Student: The target is a septal ring lytic transglycosylase RlpA family protein from Chitinophagaceae, possibly just one domain: MLGVSCKPRQHTAPSMPDIGSLGNEVGHAIIIPAILHGLTTASGEKYDSTRYTGAHKSLPFGTKVLVTHTLNGKTVTVKIIDRGLVGSGQVIALSKAAAMKLDTNKIISMPVRVRYQE

The starting antibody Fv is: VH: EVQLVESGGGVVQPGRSLRLSCAASGFTDNNWYMHWVRQAPGKGLEWVAVINFNGTLKYYADSVKGRFTISRDNSKSTLYLQMNNLRAEDTAVYYCARFKAFASYGGFLGLRTIEYWGQGTLVTVSS VL: QSVLTQPPSVSAAPGQKVTISCSGSSSYISYALVSWYQQLPGTAPKLLIYDNNKRPSGIPDRFSGSKSGTSATLGITGLQTGDEADYYCGTMDWFTSKWVFGGGTKLTVL

The predicted pose of the binder on its target:
């Protein structure tokens, strides 16, 4: 379900549609290296670095997650297809395409908010 | 038993070409990434190139990009390094190595490490 | 230049403990998985530690790995003369998919 949620407006904050009232995590997103393209993930799907997908420690596979870069306001919606994070403070890993949608500055870690409907 | 055996090293003049081979045996599947890593005499390890399991993705160190080409023939279980326009600084022992990419934290997200190494083949570039 | 910095050498007596550091940016250390390799004289490198702190089968527990901030550390306790070797850290840049090694550390057991 998609709708407009009431969020405090800030100087540069984007408007955010309401995708649900549950599931909110803040931390860092990391990029999944492109060389892993074609490997079978924990869900059984193959990692395609050109699609909008991600990894999360516990969300059911297939869950759609709205990822917002907290400094620039850009967003991408990804499907969870895998497990595994490499360190503390990381809340999601993103396919290379999804990461590039959020930030083109060739960084491997970015501050994000992750929202999802349970 | 897993084995990696390099061949094709030798002495060549600057500007010439050389092709290295790495014969792999003892692997039970073909879902592996292969690297070339070199070590100049008395120096440290320098990563050269990687190729994914089916040969569709290749990455190179800046020092060799445009001159070296990594390739593989899975039907022969063989990895190759074509080295063109060789320079004196390319003088090194060249190792082939298998990268083991297993699930980390319950998934395939981490490239683990370079685990299996060959014994190396020496390339000397000199006049 | 080298994106992973190791001390050029360390030394200690048999039975003692040493640590070897590997420093780099957050891209190479904080957000990545660090491996350590032992290269005995005249031989190919051998994997010693993977995933920051895990040992492959056959590596004794006197070898340990840890990571904090932008520094990774290899620890070796109960030093033996056979531990005299070069030690390298290695990691992958997750953005470029390229691998990198530290400059190496020569361990001398006196």
């Amino acid at each position: 379900m998609l709708g407009v949620s009431c969020k405090p407006r800030q100087h540069t904050a984007p408007s955010m549609p309401d995708i649900g009232s549950l599931g909110n995590e803040v931390g860092h997103a990391i990029i999944i290296p492109a060389i892993l393209h074609g490997l079978t993930t924990a869900s059984g799907e193959k990692y395609d670095s050109t699609r909008y997908t991600g990894a999360h420690k516990s969300l059911p596979f297939g869950t759609k997650v709205l990822v917002t870069h907290t400094l620039n306001g850009k967003t991408v919606t990804v499907k969870i297809i895998d497990r595994g994070l490499v360190g503390s403070g990381q809340v999601i890993a993103l396919s290379k395409a999804a990461a590039m949608k959020l930030d083109t500055n060739k960084i491997i870690s970015m501050p994000v908010r992750v929202r999802y409907q349970e | 038993e897993v084995q990696l055996v390099e061949s094709g090293g030798g002495v060549v003049q600057p500007g010439r070409s050389l092709r290295l081979s790495c014969a792999a045996s003892g692997f039970t599947d073909n879902n592996w990434y292969m690297h070339w890593v070199r070590q100049a005499p008395g120096k440290g390890l320098e990563w050269v190139a990687v190729i994914n399991f089916n040969g569709t993705l290749k990455y190179y160190a800046d020092s060799v990009k445009g001159r070296f080409t990594i390739s593989r023939d899975n039907s022969k279980s063989t990895l190759y390094l074509q080295m063109n326009n060789l320079r004196a600084e390319d003088t090194a022992v060249y190792y082939c190595a298998r990268f083991k990419a297993f699930a980390s934290y319950g998934g395939f997200l981490g490239l683990r490490t370079i685990e299996y190494w060959g014994q190396g083949t020496l390339v000397t570039v000199s006049s | 230049q080298s994106v992973l910095t190791q001390p050029p050498s360390v030394s200690a007596a048999p039975g003692q403990k040493v640590t070897i550091s590997c420093s780099g940016s957050s891209s190479y250390i904080s957000y990545a998985l660090v491996s350590w390799y032992q290269q005995l004289p005249g031989t190919a490198p051998k994997l010693l530690i993977y995933d920051n702190n895990k040992r492959p089968s056959g590596i004794p527990d006197r070898f340990s790995g840890s990571k904090s901030g932008t520094s990774a550390t290899l620890g070796i306790t109960g030093l033996q003369t056979g531990d005299e070797a070069d030690y390298y850290c290695g990691t992958m840049d997750w953005f470029t998919s390229k691998w990198v090694f530290g400059g190496g550390t020569k361990l001398t057991v006196l």

Where do they meet?

Tutor: Mainly along the target's largely hydrophobic I30–L39 stretch, plus D82–V86 and a patch including K96, M100 and I108. Numbering is sequential along each chain; residues without a heavy-chain or light-chain label are the target's. Every structure and binding verdict here is a prediction from a modelled interface, not a measurement.

Student: What about light-chain W94Y and F95W? The tryptophan contacts I30, I31, P33, V86 and I108; the phenylalanine contacts I31, K96, M100, K106 and I108.

Tutor: The modelled interface improves, making this mutant the parent. Light-chain Y94 retains I30, P33 and I108, while light-chain W95 trades I108 for T104 and keeps its backbone hydrogen bond to K96. The rings may share this surface better, though neither edit is tested alone.

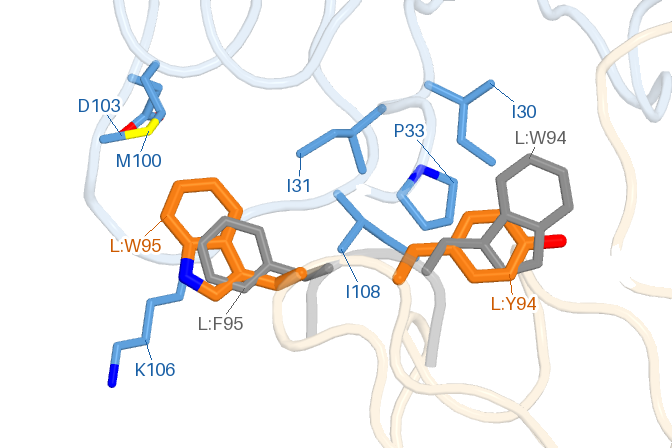
Light-chain W94Y and F95W near I30, P33, M100 and I108, with old side chains gray, new ones orange and target residues blue. Here and below, any dashes link polar atoms that lie close in one sampled model; the text counts only contacts that most of the models share.

Student: Next come heavy-chain Y33F, V50Y and G107W. The tyrosine contacts L39 and hydrogen-bonds to I35's backbone, the valine meets I35, and the glycine grazes D82–G84.

Tutor: This mutant is far less likely to bind, by the model, and has no reliable placement. Losing a hydroxyl while adding two bulky rings could spoil the fit.

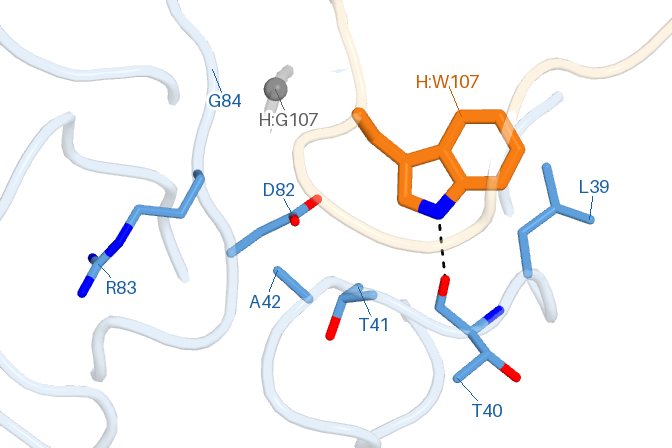
Heavy-chain G107W with L39–A42 and D82–G84.

Student: And heavy-chain G106E with light-chain Y94D and W95T? The glycine brushes R83 and G84; the rings cover the surface around P33 and M100.

Tutor: Predicted affinity is lower. The glutamate adds little, the aspartate retains only P33, and the threonine makes just glancing contacts. Lost aromatic coverage is the likely cost.

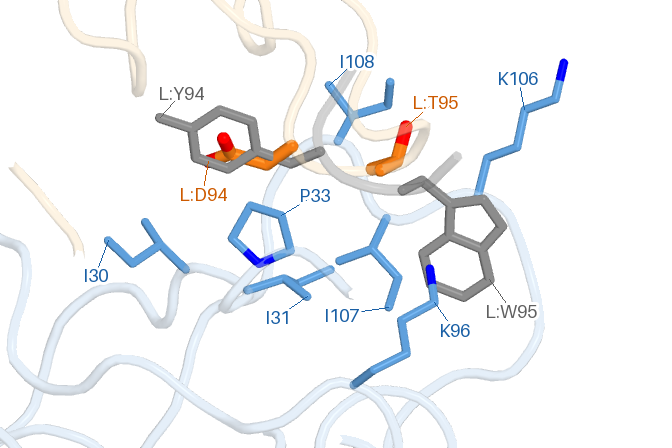
Light-chain Y94D and W95T near I31, P33, K96 and I108.

Student: Heavy-chain N31S and F102Q? The asparagine skims L39, and the phenylalanine has no persistent contact.

Tutor: The modelled interface is essentially unchanged, so the parent stays. Both replacements remain peripheral, which probably explains it.

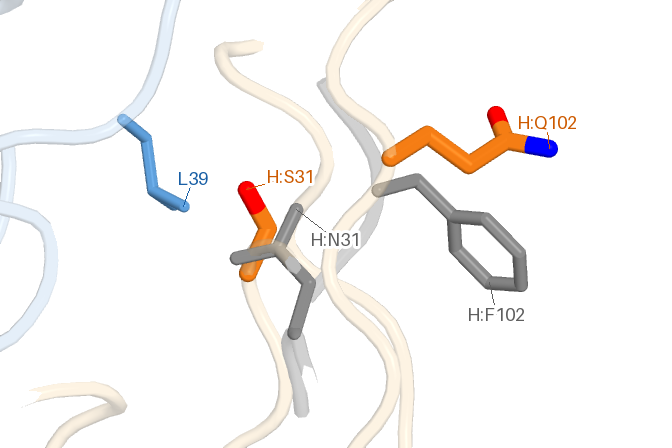
Heavy-chain N31S and F102Q, with L39.

Student: How about heavy-chain V50E, at the valine against I35, with light-chain Y94I, at the tyrosine against I30, P33 and I108?

Tutor: The pair is computed to be strongly unfavorable. The isoleucine loses I108, and heavy-chain Y33 loses its hydrogen bond. The glutamate still meets I35, where burying a charge is probably costly.

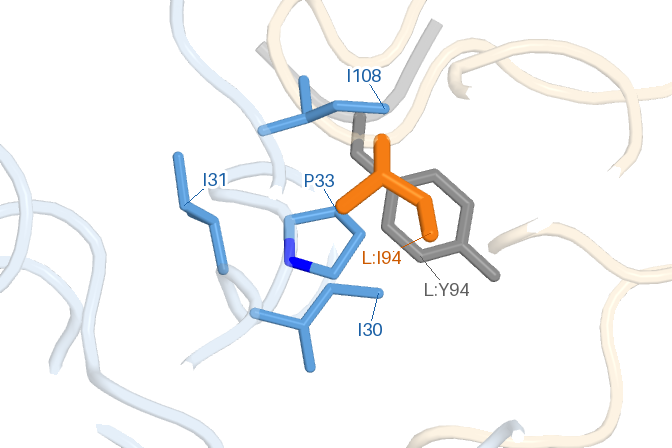
Light-chain Y94I beside I30, I31, P33 and I108.

Student: What of heavy-chain F53S, G107N and L111P? The phenylalanine rests on G38 and L39, the glycine grazes D82–G84, and the leucine contacts L36.

Tutor: Predicted affinity is much higher, and this becomes the parent. Heavy-chain S53 hydrogen-bonds to the backbone of H37 and G38; the asparagine and proline make no lasting contact. The antibody shifts, bringing heavy-chain W32 onto L39, heavy-chain Y33 onto L36 and heavy-chain N52 onto I35. A small polar residue plausibly suits that exposed backbone, but the proline may also reshape its loop, so credit stays shared.

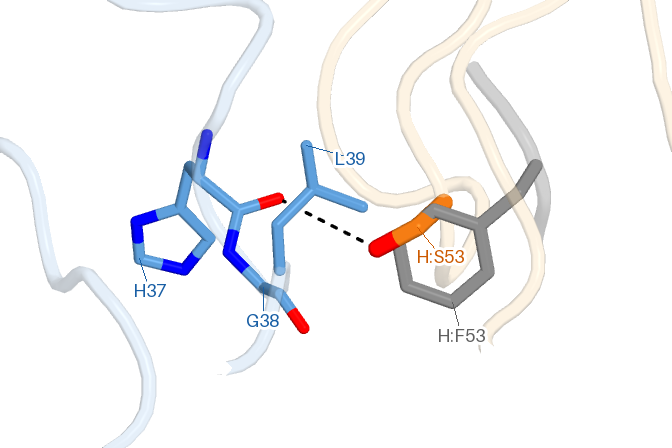
Heavy-chain F53S beside H37, G38 and L39.

Student: Now heavy-chain N31S, L57I and S104D? The leucine contacts A34 and H37; the asparagine brushes L39, and the serine D82–G84.

Tutor: The modelled interface deteriorates sharply. The isoleucine trades A34 for I35, the aspartate sits clear of the target, and heavy-chain S53 loses both hydrogen bonds. Isoleucine's branching may disturb its loop, or D82 may repel the aspartate.

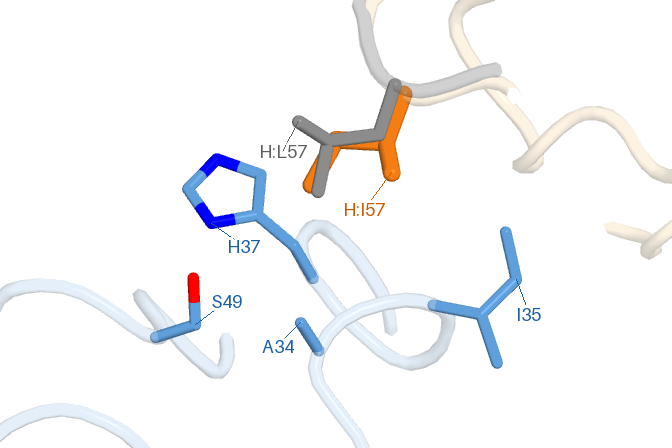
Heavy-chain L57I near A34, I35 and H37.

Student: Suppose that leucine changes through heavy-chain L57F, alongside light-chain M92R, whose methionine lies against P33 and I35?

Tutor: By the model, binding is far less likely, with no trustworthy pose. A charge against hydrophobic residues is one suspect, crowding by the ring another.

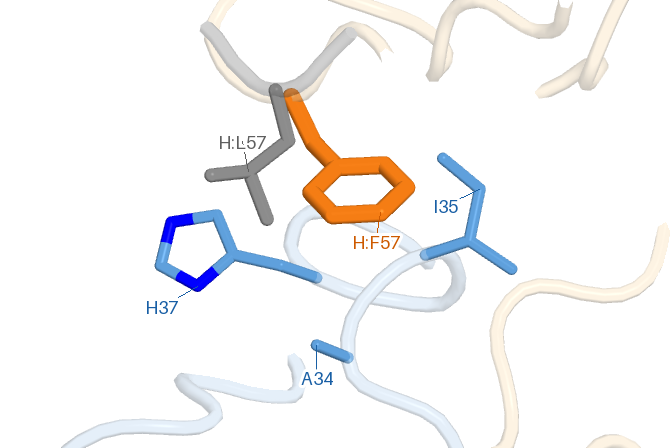
Heavy-chain L57F, overlaid on the parent's pose, near A34, I35 and H37.

Student: What if heavy-chain L57I, beside A34 and H37, accompanies heavy-chain G110R, where the glycine has no regular contact?

Tutor: That is computed to be unfavorable. The isoleucine again swaps A34 for I35, and the arginine only grazes L36. The pose moves, gaining hydrogen bonds to I35 and R83 but losing those to H37, which may be a poor trade.

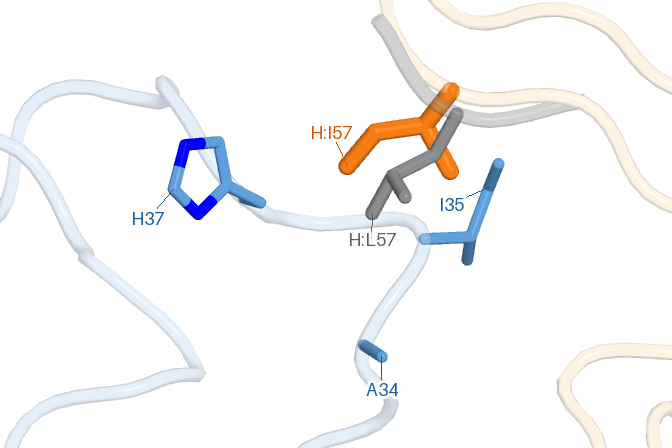
Heavy-chain L57I with A34, I35 and H37.

Student: And heavy-chain Y59M with light-chain W95N and S97L? The tyrosine contacts I35, the tryptophan spans I31, M100, T104 and K106, and the serine hydrogen-bonds to the backbone of A34 and I35.

Tutor: Predicted affinity is far lower, and no dependable pose emerges. Removing two rings and a bonding hydroxyl probably strips too much support.

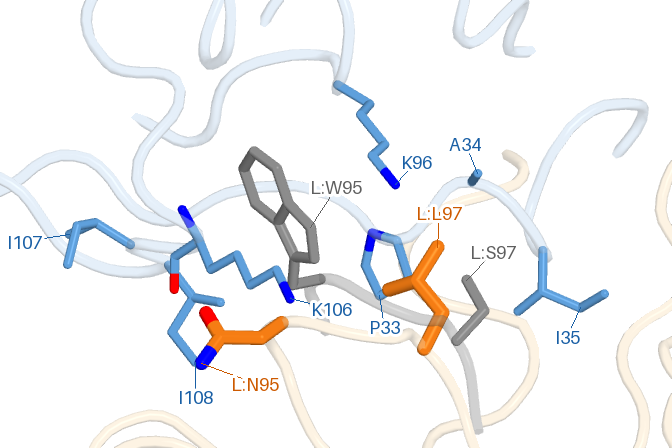
Light-chain W95N and S97L, overlaid on the parent's pose, near A34, I35, K96 and K106.

Student: Heavy-chain Y33I and light-chain P56A? The tyrosine covers I35, L36 and L39; the proline stays off the target.

Tutor: Predicted affinity is about level, and the parent is kept. The isoleucine retains I35 and L36 in a shifted pose, so hydrophobic contact may suffice here. Heavy-chain S53 loses both hydrogen bonds, suggesting they are not indispensable.

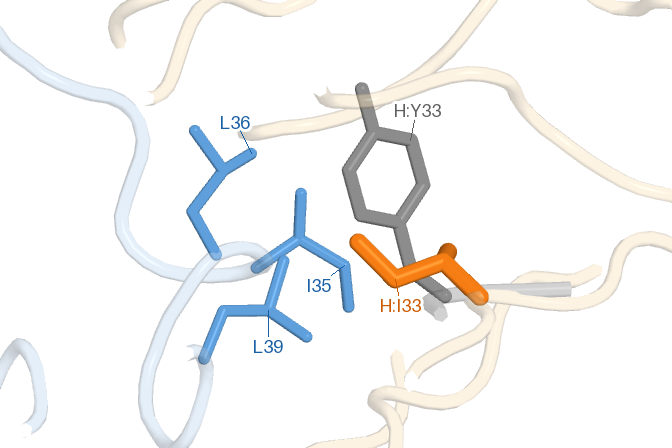
Heavy-chain Y33I beside I35, L36 and L39.

Student: Consider heavy-chain F102Q and Y105S with light-chain Y94R. The phenylalanine now contacts I30–P33, L36 and A93; the heavy-chain tyrosine meets R83, and the light-chain one I30, I31, P33 and I108.

Tutor: The modelled interface deteriorates. The arginine hydrogen-bonds to I31's backbone but loses I30, and both heavy-chain replacements disengage as the pose shifts. Heavy-chain F102Q seemed harmless earlier, but here removes extensive packing, probably contributing to the decline.

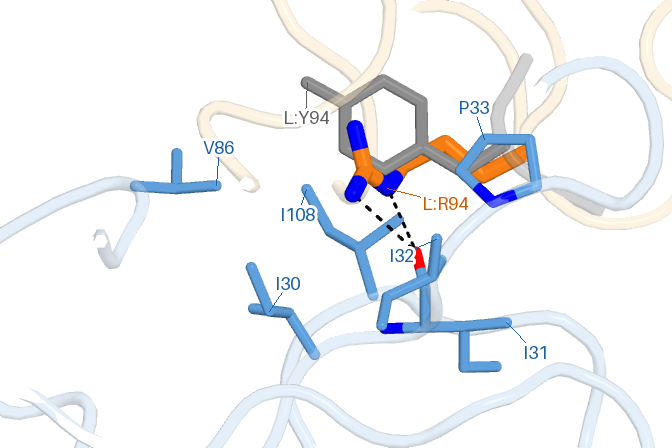
Light-chain Y94R near I30–P33, V86 and I108.

Student: Then heavy-chain N30S, at an asparagine skimming T40, with light-chain M92L, at the methionine on P33 and I35?

Tutor: This mutant is much less likely to bind, by the model. The serine loses touch, the leucine keeps only P33, and the antibody shifts. Methionine's flexible reach to I35 may be hard to replace.

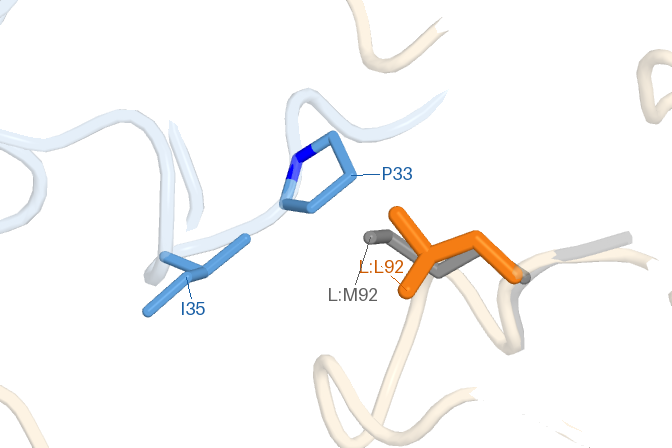
Light-chain M92L with P33 and I35.

Student: And heavy-chain N31S with F108G? The asparagine brushes L39; the phenylalanine has no stable contact in this parent.

Tutor: The combination is computed to be unfavorable. The glycine grazes D82–G84, and a changed pose loses hydrogen bonds to H37. Direct contacts don't explain this; the ring may support its own loop.

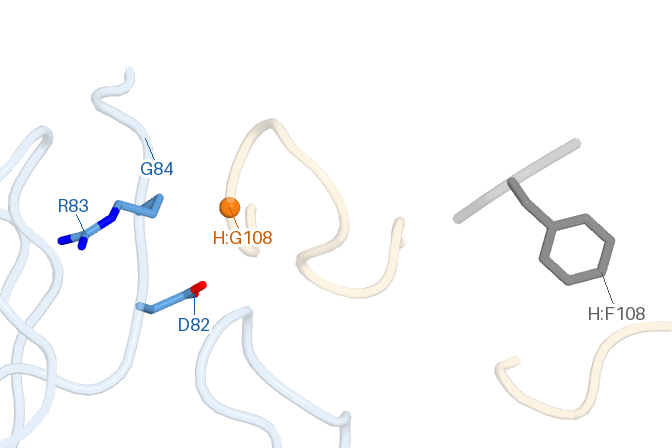
Heavy-chain F108G near D82–G84, with the parent overlaid on the new pose.

Student: Which design comes out best?

Tutor: The one with light-chain W94Y and F95W plus heavy-chain F53S, G107N and L111P. Its interface is confidently modelled, with predicted affinity far above the start: VH: EVQLVESGGGVVQPGRSLRLSCAASGFTDNNWYMHWVRQAPGKGLEWVAVINSNGTLKYYADSVKGRFTISRDNSKSTLYLQMNNLRAEDTAVYYCARFKAFASYGNFLGPRTIEYWGQGTLVTVSS VL: QSVLTQPPSVSAAPGQKVTISCSGSSSYISYALVSWYQQLPGTAPKLLIYDNNKRPSGIPDRFSGSKSGTSATLGITGLQTGDEADYYCGTMDYWTSKWVFGGGTKLTVL

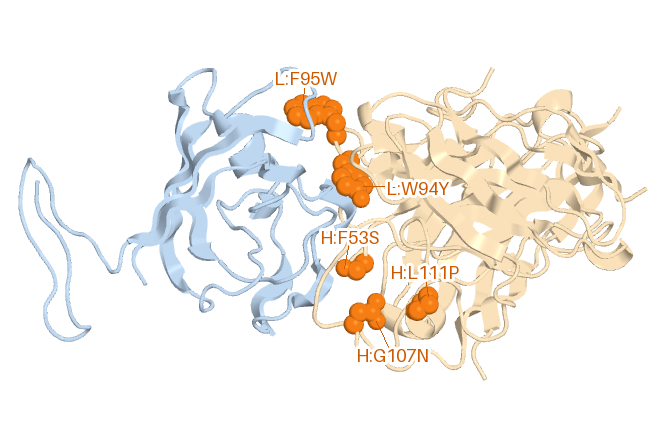
The final complex, with the target pale blue, the binder pale orange and changed side chains as orange spheres.

Student: So what does this target want?

Tutor: The predictions favor hydrophobic coverage of I30–L39: aromatics at light-chain 94 and heavy-chain 102, with light-chain W95 extending toward M100 and K106. Around I35, they favor heavy-chain V50 and Y59, light-chain M92, and tyrosine or isoleucine at heavy-chain 33. Small polar side chains at heavy-chain 53 and light-chain 97 suit the target's exposed backbone, with heavy-chain L57 beside A34 and H37.

They disfavor charges against the hydrophobic stretch, added bulk around I35 and shrinking the light-chain rings to small residues. Since every mutant combines edits, these patterns are firmer than any single-residue verdict.